# Editing an antibody Fv against a putative hydrogenase regulator

The target is a putative iron-only hydrogenase system regulator from Bacillota, possibly just one domain of the protein.

Target sequence: MKNVAIMAIIVENRDSVEKINSILHEYREFIIGRMGLPYNEKNISIISIILDAPKDKIDELSAKIGEIQHVKSNTLY

Starting antibody Fv: VH: QVQLVQSGAEVKKPGSSVKVSCKASGGTSGIGDISWVRQAPGQGLEWMGGIDDLFGIANYAQKFQGRVTITADESTSTAYMELSSLRSEDTAVYYCARENWILNASDFWGQGTLVTVSS VL: DIQMTQSPSSLSASVGDRVTITCRASQSISNYLNWYQQKPGKAPKLLIYAASILQSGVPSRFSGSGSGTDFTLTISSLQPEDFATYYCQQTYGLPFTFGQGTKVEIK

Co-folded model of the target and the binder:
Amino acid sequence: MKNVAIMAIIVENRDSVEKINSILHEYREFIIGRMGLPYNEKNISIISIILDAPKDKIDELSAKIGEIQHVKSNTLY
Amino acid sequence: QVQLVQSGAEVKKPGSSVKVSCKASGGTSGIGDISWVRQAPGQGLEWMGGIDDLFGIANYAQKFQGRVTITADESTSTAYMELSSLRSEDTAVYYCARENWILNASDFWGQGTLVTVSS
Amino acid sequence: DIQMTQSPSSLSASVGDRVTITCRASQSISNYLNWYQQKPGKAPKLLIYAASILQSGVPSRFSGSGSGTDFTLTISSLQPEDFATYYCQQTYGLPFTFGQGTKVEIK
Repeated sequence: MKNVAIMAIIVENRDSVEKINSILHEYREFIIGRMGLPYNEKNISIISIILDAPKDKIDELSAKIGEIQHVKSNTLY
Repeated sequence: QVQLVQSGAEVKKPGSSVKVSCKASGGTSGIGDISWVRQAPGQGLEWMGGIDDLFGIANYAQKFQGRVTITADESTSTAYMELSSLRSEDTAVYYCARENWILNASDFWGQGTLVTVSS
Repeated sequence: DIQMTQSPSSLSASVGDRVTITCRASQSISNYLNWYQQKPGKAPKLLIYAASILQSGVPSRFSGSGSGTDFTLTISSLQPEDFATYYCQQTYGLPFTFGQGTKVEIK
């Protein structure tokens, strides 16, 4: 059963952007929306991903993103 | 390191079409979003259009609407730009560039493809 | 279309000079403004994105500022390798548009 979820990702080290893109590419079939916003005042990049996927795939993606240094994420189901 | 390698220079007659390829390698993000930008001799940069890797949706500058078609083949990590009804004003170097949706900028560029339209 | 106007069209400066290039948008583009460097016969290279954020590998003598309609690229101490043409680009709205370019020549 697929779920709709919103994943928020805060990138505190912009060197991680390519790694994040690589991981998101693996899950591209489940991504139905995305937005990126560099936020200079805090020296961060803000990413929002809208997912429509089985819960185990959403959790798998969340875990992979969570392994990246200087990256924070949270998912709303 | 992401690299974009474009097809070689072309000489075309007015009224014909040209199709330029742009192959992405060295990354793990697939081809990515690709923009096409041209530069006529001695002139500035002109955005022609681009394609969204995730959704496969192409967008075109109004000036080129109806003459340009931008496509991508994920299996070969290659994007294409086809410009039809060529005229001498279309003589330019054509660049592909990866549009990084997180940065909202073109962070990697192909080497450029010179297209010469001779009367 | 959002029009981007650069000033000046060209300039000459000496090594060590502070160089300032301006870019004005025909409507507010927030901070969706990028700067590119292009040397003769080469593809453009991204210097700055989101008006003020330095791309990885770009020397710290380059900086960007501005928001809304008025933007500035500054080279704090011009070096011989900075001889190039500089372009601003907005990515606020389609079609993405470039300024006409500023050629920087070293005296």

Heavy-chain residues carry the prefix H:, light-chain residues L:, and target residues none. Numbering runs sequentially along each chain and follows no antibody scheme. All structures here, and all gains or losses in binding, are computed rather than measured.

The site spans a helical surface, including R14, V17, E18, N21, L24, H25 and R28, the neighboring strands that carry R34 through P38 and I47, and loop residues I31 and N40. Each mutant is made from, and compared with, the best design so far, which I call the template.

## H:D52Q, L:I53E and L:S56R

H:D52 forms a salt bridge with R34, L:I53 lies against R14 and N40, and L:S56 has no consistent partner. Together, the edits are predicted to destabilize the complex. The mutant cannot be placed reliably, so its contacts are unknown. Removing the charge opposite R34 is a plausible cost, but the three effects cannot be separated.

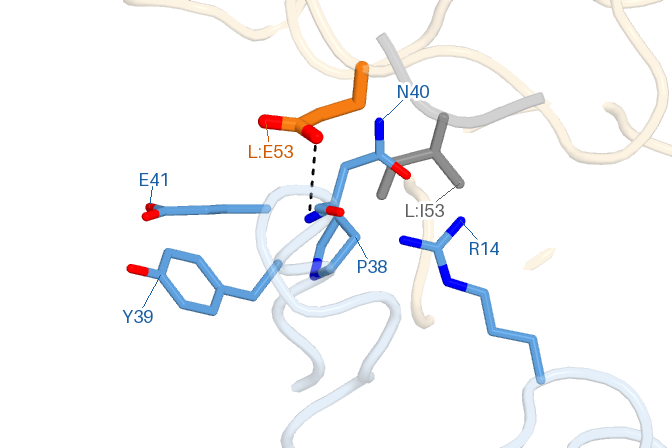
L:I53E near R14, P38 and N40, with the old side chain gray, the new one orange and target residues blue. Here and below, any dashes link polar atoms that lie close in one sampled model; the text goes by what most predictions agree on, which may be fewer bonds.

## L:N31S

L:N31, in CDR-L1, only grazes P38. The serine variant looks like neither a better nor a worse binder in the model, and the template stays. Serine brushes N40 instead, and L:Y32 comes to rest on L37. One small polar residue seems to serve as well as another at this edge.

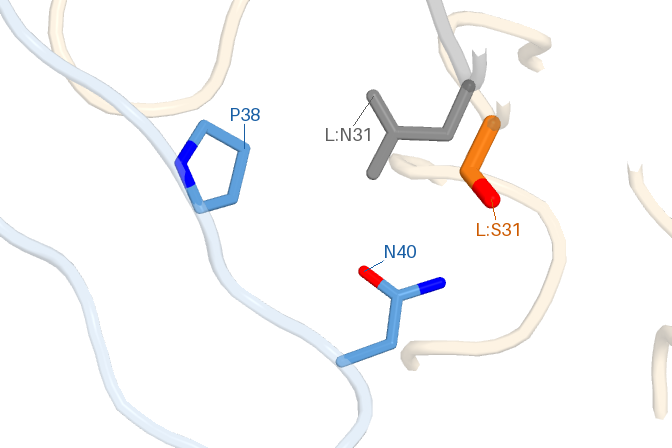
L:N31S beside P38 and N40.

## H:L103F

H:L103, in CDR-H3, makes marginal contact with P38. The binder bearing phenylalanine is predicted to underperform the template badly. No dependable pose emerges, and so faint an original contact does not explain the loss. The ring may crowd the loop or its neighbors.

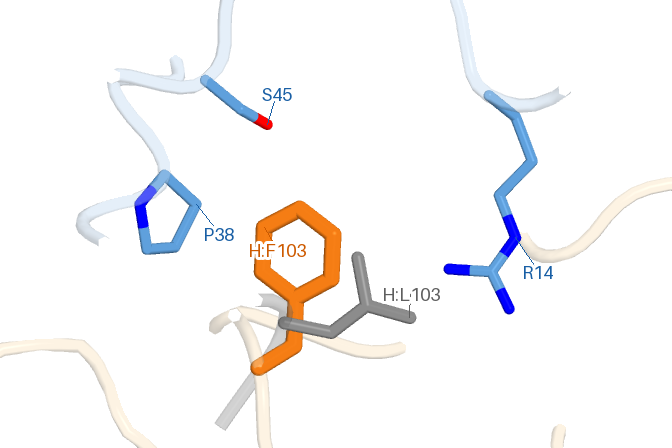
H:L103F with R14, P38 and S45.

## H:S29D, H:F55Y and H:W101R

H:S29 skims S22 and H25, and H:F55 rests on I32. H:W101 hydrogen-bonds to N21 and packs against L24, R34, M35, G36, I47 and I49. The computed outcome is a strongly destabilized complex, with no trustworthy pose. I suspect the arginine, which brings positive charge to a largely nonpolar patch beside R34, though this mutant does not isolate it.

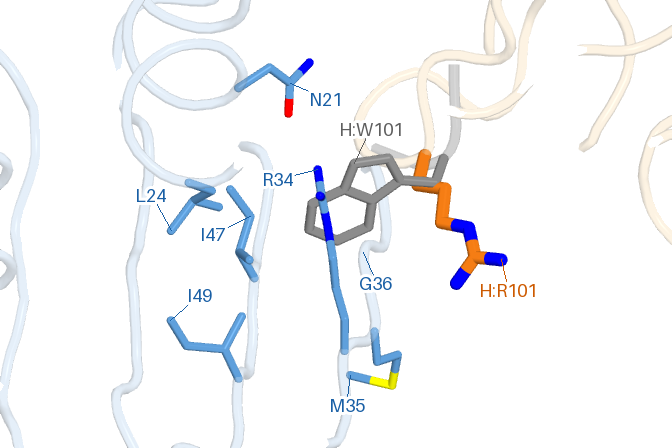
H:W101R among N21, L24, R34, M35, G36, I47 and I49.

## H:W101E

Here the same tryptophan, with its bond to N21 and its broad packing, is replaced on its own. The glutamate variant looks like a far worse binder in the prediction, and its position on the target is uncertain. Having R34 nearby evidently does not make this a place for an acid. Both charged replacements fit the idea that the patch needs a large, mostly nonpolar ring.

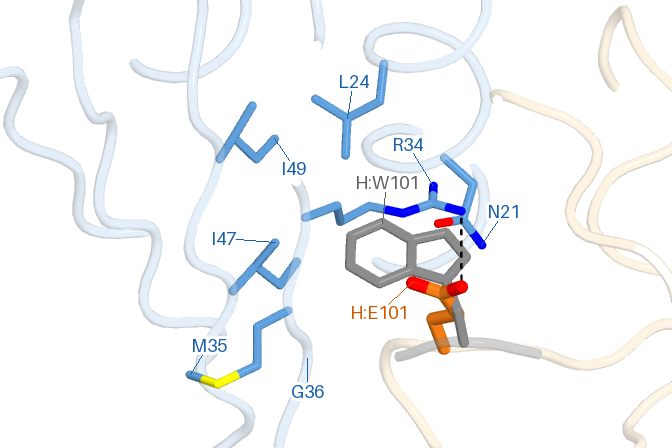
H:W101E with N21, L24, R34, M35, G36, I47 and I49.

## H:I102R

The next residue along CDR-H3, H:I102, packs against V17 and I47. With arginine, the binder is expected to fall far short of the template. There is no reliable pose to inspect, but a long, charged side chain is probably a poor partner for these aliphatic residues.

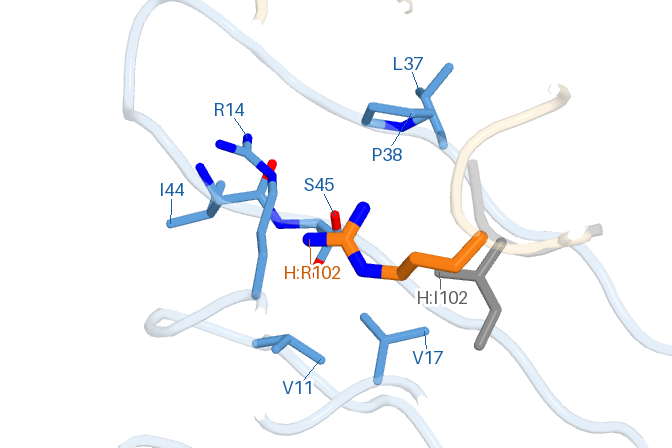
H:I102R, laid onto the template's pose, near V11, R14, V17, L37 and P38.

## H:F55N

H:F55, in CDR-H2, lays its ring on I32. Asparagine is predicted to stabilize the complex greatly, and this mutant becomes the template. The new side chain has no persistent contact with the target, so the contacts do not account for the gain. Perhaps a small polar residue lets the loop settle more comfortably than an aromatic one does.

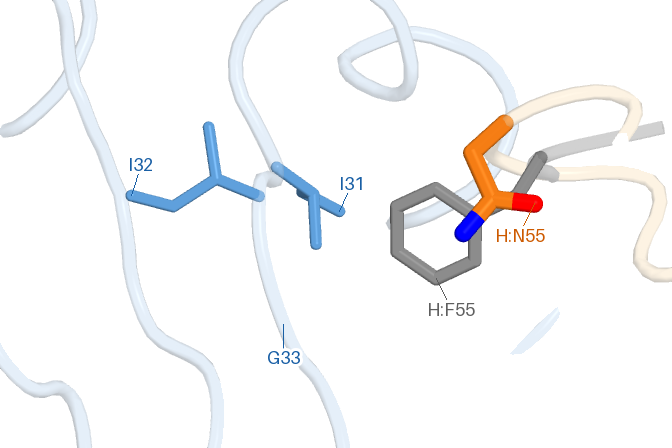
H:F55N beside the target's I31, I32 and G33.

## H:I102T

In the new template, H:I102 touches N21 as well as V17 and I47. The threonine variant looks like a much weaker binder by computation. It keeps V17 but loses N21 and I47. Threonine shares isoleucine's branching, so the likely problem is its shorter reach and greater polarity.

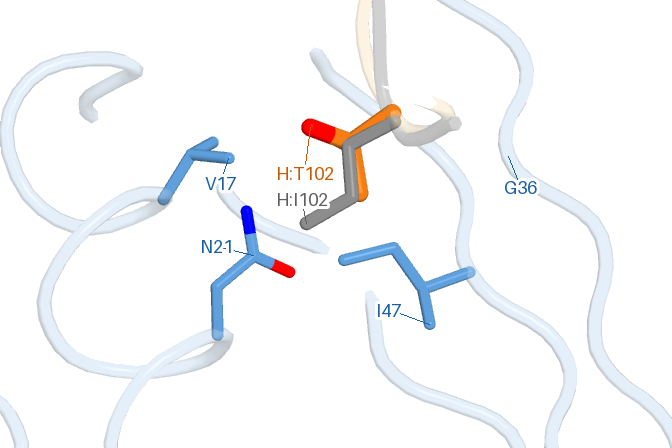
H:I102T with V17, N21, G36 and I47.

## L:Y49D

L:Y49 is a framework residue that packs against P38. The binder bearing aspartate is predicted to perform far below the template. It does gain a salt bridge with R14, but gives up the proline contact. Aromatic rings sit well on proline, and an ion pair that must compete with water apparently cannot make up for this one.

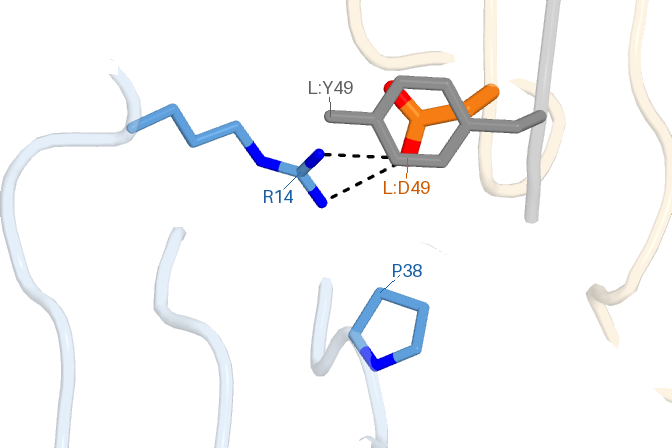
L:Y49D with R14 and P38.

## H:I102H

This edit again replaces the isoleucine that meets V17, N21 and I47. The modelled outcome is a severely destabilized complex, without a credible pose. Arginine, threonine and histidine differ widely in size, yet all fare badly, which suggests that the position needs a nonpolar side chain of about isoleucine's shape.

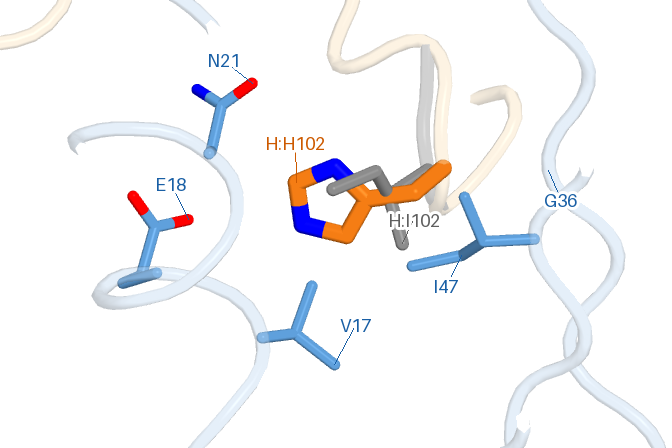
H:I102H among V17, E18, N21, G36 and I47.

## H:D53G, H:R98F and L:S52T

H:D53 lightly touches H25 and R34, H:R98 forms a salt bridge with E18, and L:S52 hydrogen-bonds to N40. This variant looks like a far worse binder in the model. Threonine preserves the N40 bond, glycine just brushes R34, and phenylalanine only grazes N21. Elsewhere, H:T28 trades a hydrogen bond to S22 for packing. Losing the E18 bridge is the likeliest cost, especially with the acidic H:D107 close to E18, but the edits are not separated.

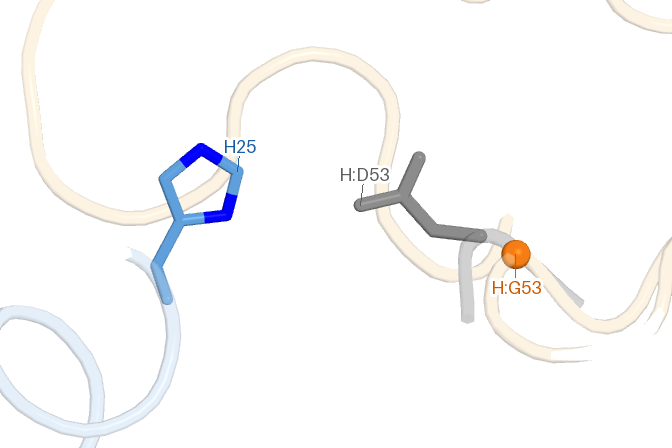
H:D53G near H25.

## H:D53W

Now H:D53, with its faint contacts to H25 and R34, changes alone. The binder bearing tryptophan is predicted to underperform the template. The indole packs against H25, R28 and R34, so added contact is not enough. This basic surface may prefer the small acid it had.

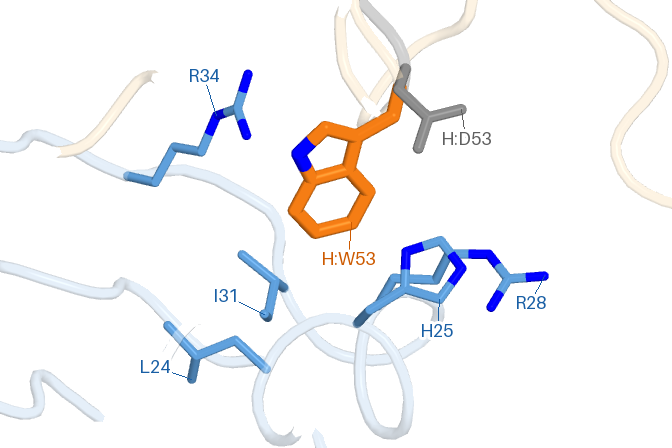
H:D53W with L24, H25, R28, I31 and R34.

## L:Y49W

This edit enlarges the ring that lies on P38. The predicted outcome is a much less stable complex, and the pose is unresolved. Taken with aspartate, this suggests a fairly exact fit for tyrosine: the small acid loses the packing, while the indole may be too bulky.

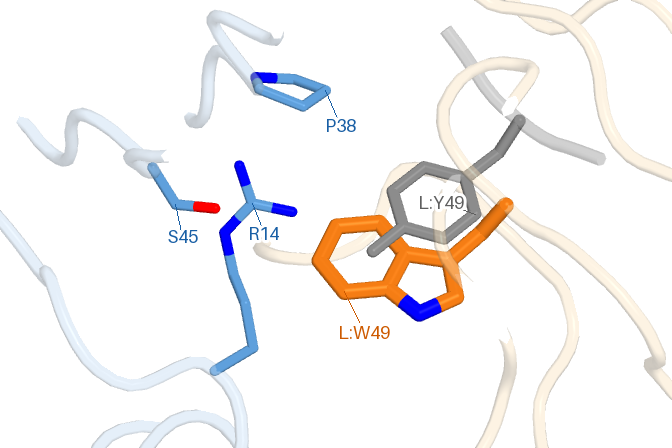
L:Y49W near R14, P38 and S45.

## H:I31F

H:I31, in CDR-H1, has no lasting contact with the target. The phenylalanine variant looks like a far better binder in the prediction and becomes the template, keeping H:F55N. The residue now packs against N21, L24, H25, R28, I31 and R34, and its backbone hydrogen-bonds to N21. The ring probably fills space between helix and strand that isoleucine left unused, meeting both nonpolar residues and the aliphatic stems of the arginines.

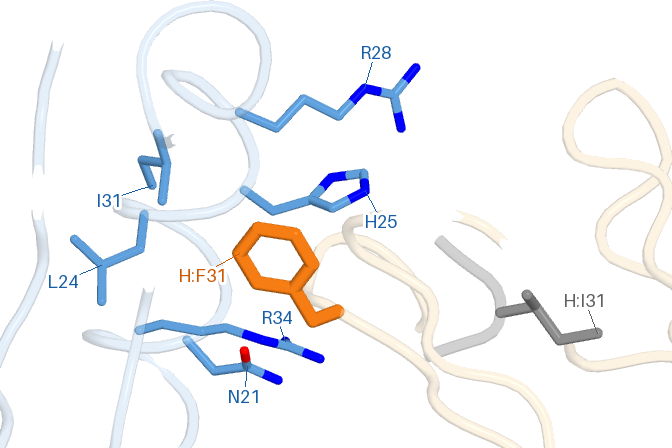
H:I31F among the target's N21, L24, H25, R28, I31 and R34, with the old binder laid onto the new pose.

## H:G30T

Just before that phenylalanine, H:G30 skims N21, S22 and H25. With threonine, the binder is expected to underperform the template. The new residue only brushes H25. H:D53 gains a salt bridge and a backbone hydrogen bond with R28, and H:L54 reaches I32, while L:N31 loses a bond to the P38 backbone. These mixed changes give no clear explanation, though glycine's flexibility may help seat H:F31.

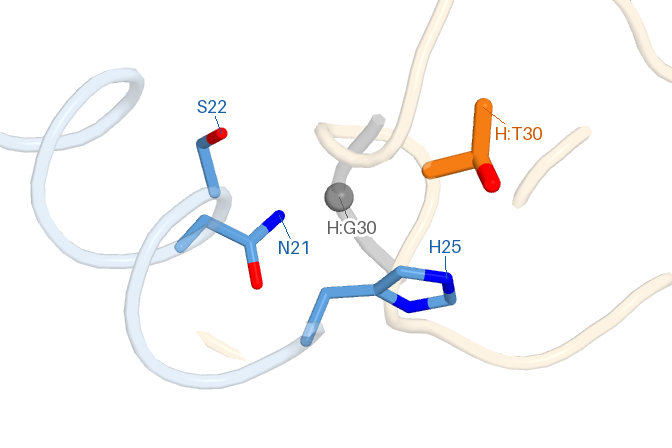
H:G30T beside N21, S22 and H25.

## H:T28S, H:D53E and H:N104Q

In this template H:T28 has no regular partner, H:D53 grazes H25 and R34, and H:N104 hydrogen-bonds to the G36 backbone. The combination is predicted to destabilize the complex. Serine remains unengaged, glutamate bonds to H25 and makes a backbone hydrogen bond with R28, and glutamine keeps the G36 bond while adding P38. However, L:N31 and L:I53 both lose their hold on P38. The longer side chains may shift the light chain, but no single edit can be blamed.

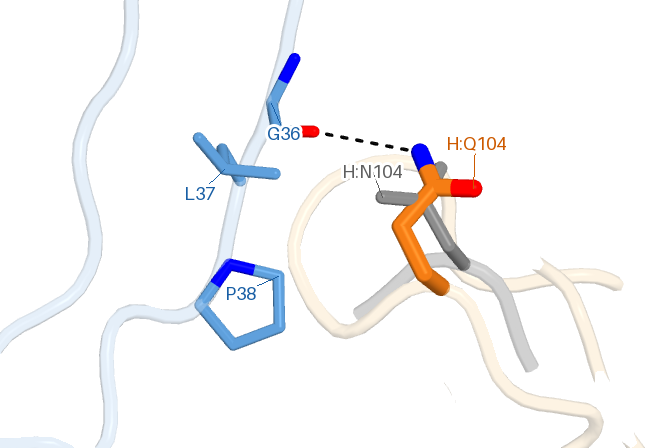
H:N104Q with G36, L37 and P38.

## H:G32I, H:G56D and H:N104K

Neither glycine holds a steady contact, while H:N104 has its bond to the G36 backbone. This variant looks like a better binder in the model and becomes the template. The new isoleucine and aspartate also stay clear of the target, and lysine exchanges the G36 bond for packing on L37 and P38. H:D53 gains a salt bridge and a backbone hydrogen bond with R28, and H:E74 bonds to H25. Lost are the hydrogen bonds from H:N100 to E18 and L:N31 to P38, and the packing of H:I102 on N21. Lysine's aliphatic stem may help, as may stiffer loops, but the credit belongs to the set.

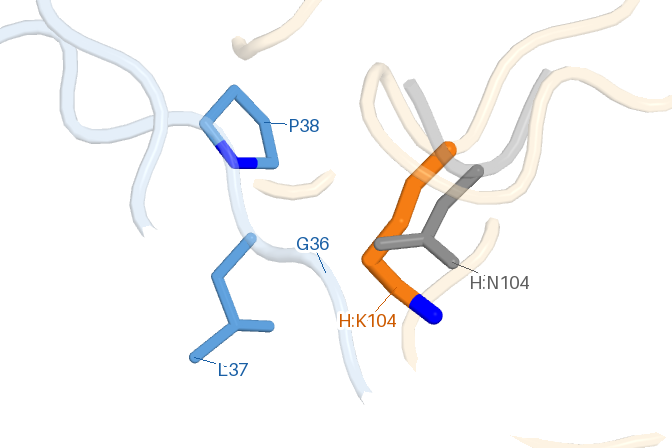
H:N104K with G36, L37 and P38.

## The resulting design

The best design overall carries H:I31F, H:G32I, H:F55N, H:G56D and H:N104K on an unchanged light chain. It is predicted to bind far better than the starting Fv, and its interface is modelled with confidence.

Its sequence: VH: QVQLVQSGAEVKKPGSSVKVSCKASGGTSGFIDISWVRQAPGQGLEWMGGIDDLNDIANYAQKFQGRVTITADESTSTAYMELSSLRSEDTAVYYCARENWILKASDFWGQGTLVTVSS VL: DIQMTQSPSSLSASVGDRVTITCRASQSISNYLNWYQQKPGKAPKLLIYAASILQSGVPSRFSGSGSGTDFTLTISSLQPEDFATYYCQQTYGLPFTFGQGTKVEIK

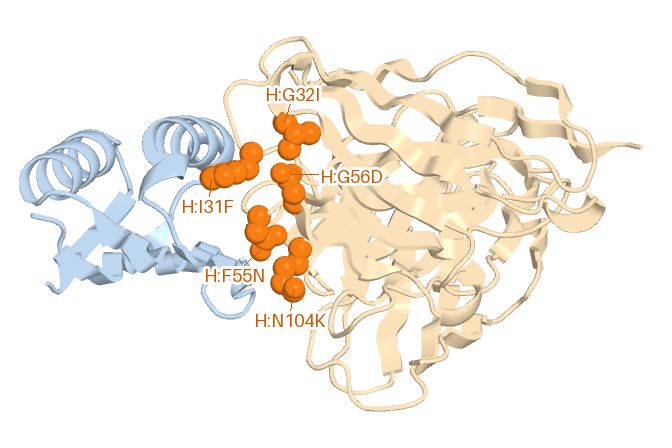
The whole final complex, with the target pale blue, the binder pale orange and side chains that differ from the start as orange spheres.

## What this target wants from a binder

The predictions favor a nonpolar core across the helix and strands: tryptophan at H:101 against L24, R34 through G36 and I47, isoleucine at H:102 against V17 and I47, and phenylalanine at H:31 by L24, H25 and R28. They also favor tyrosine at L:49 on P38, leucine over phenylalanine at H:103, glycine over threonine at H:30, and asparagine over phenylalanine at H:55.

Around that core, the best model pairs opposite charges: H:D33 and H:D52 with R34, H:D53 and H:E74 with R28, and H:R98 with E18. L:N31 and L:S52 hydrogen-bond to N40, and H:K104 lies along L37 and P38. Support for these is less direct, since most were edited only in combination or not at all, and L:31 accepts serine too.

The predictions argue against charge at H:101, polar or charged residues at H:102, and larger rings at H:103 or L:49. They also warn against trusting a new contact by itself, since both the salt bridge from L:D49 and the packing of H:W53 come with weaker predicted binding.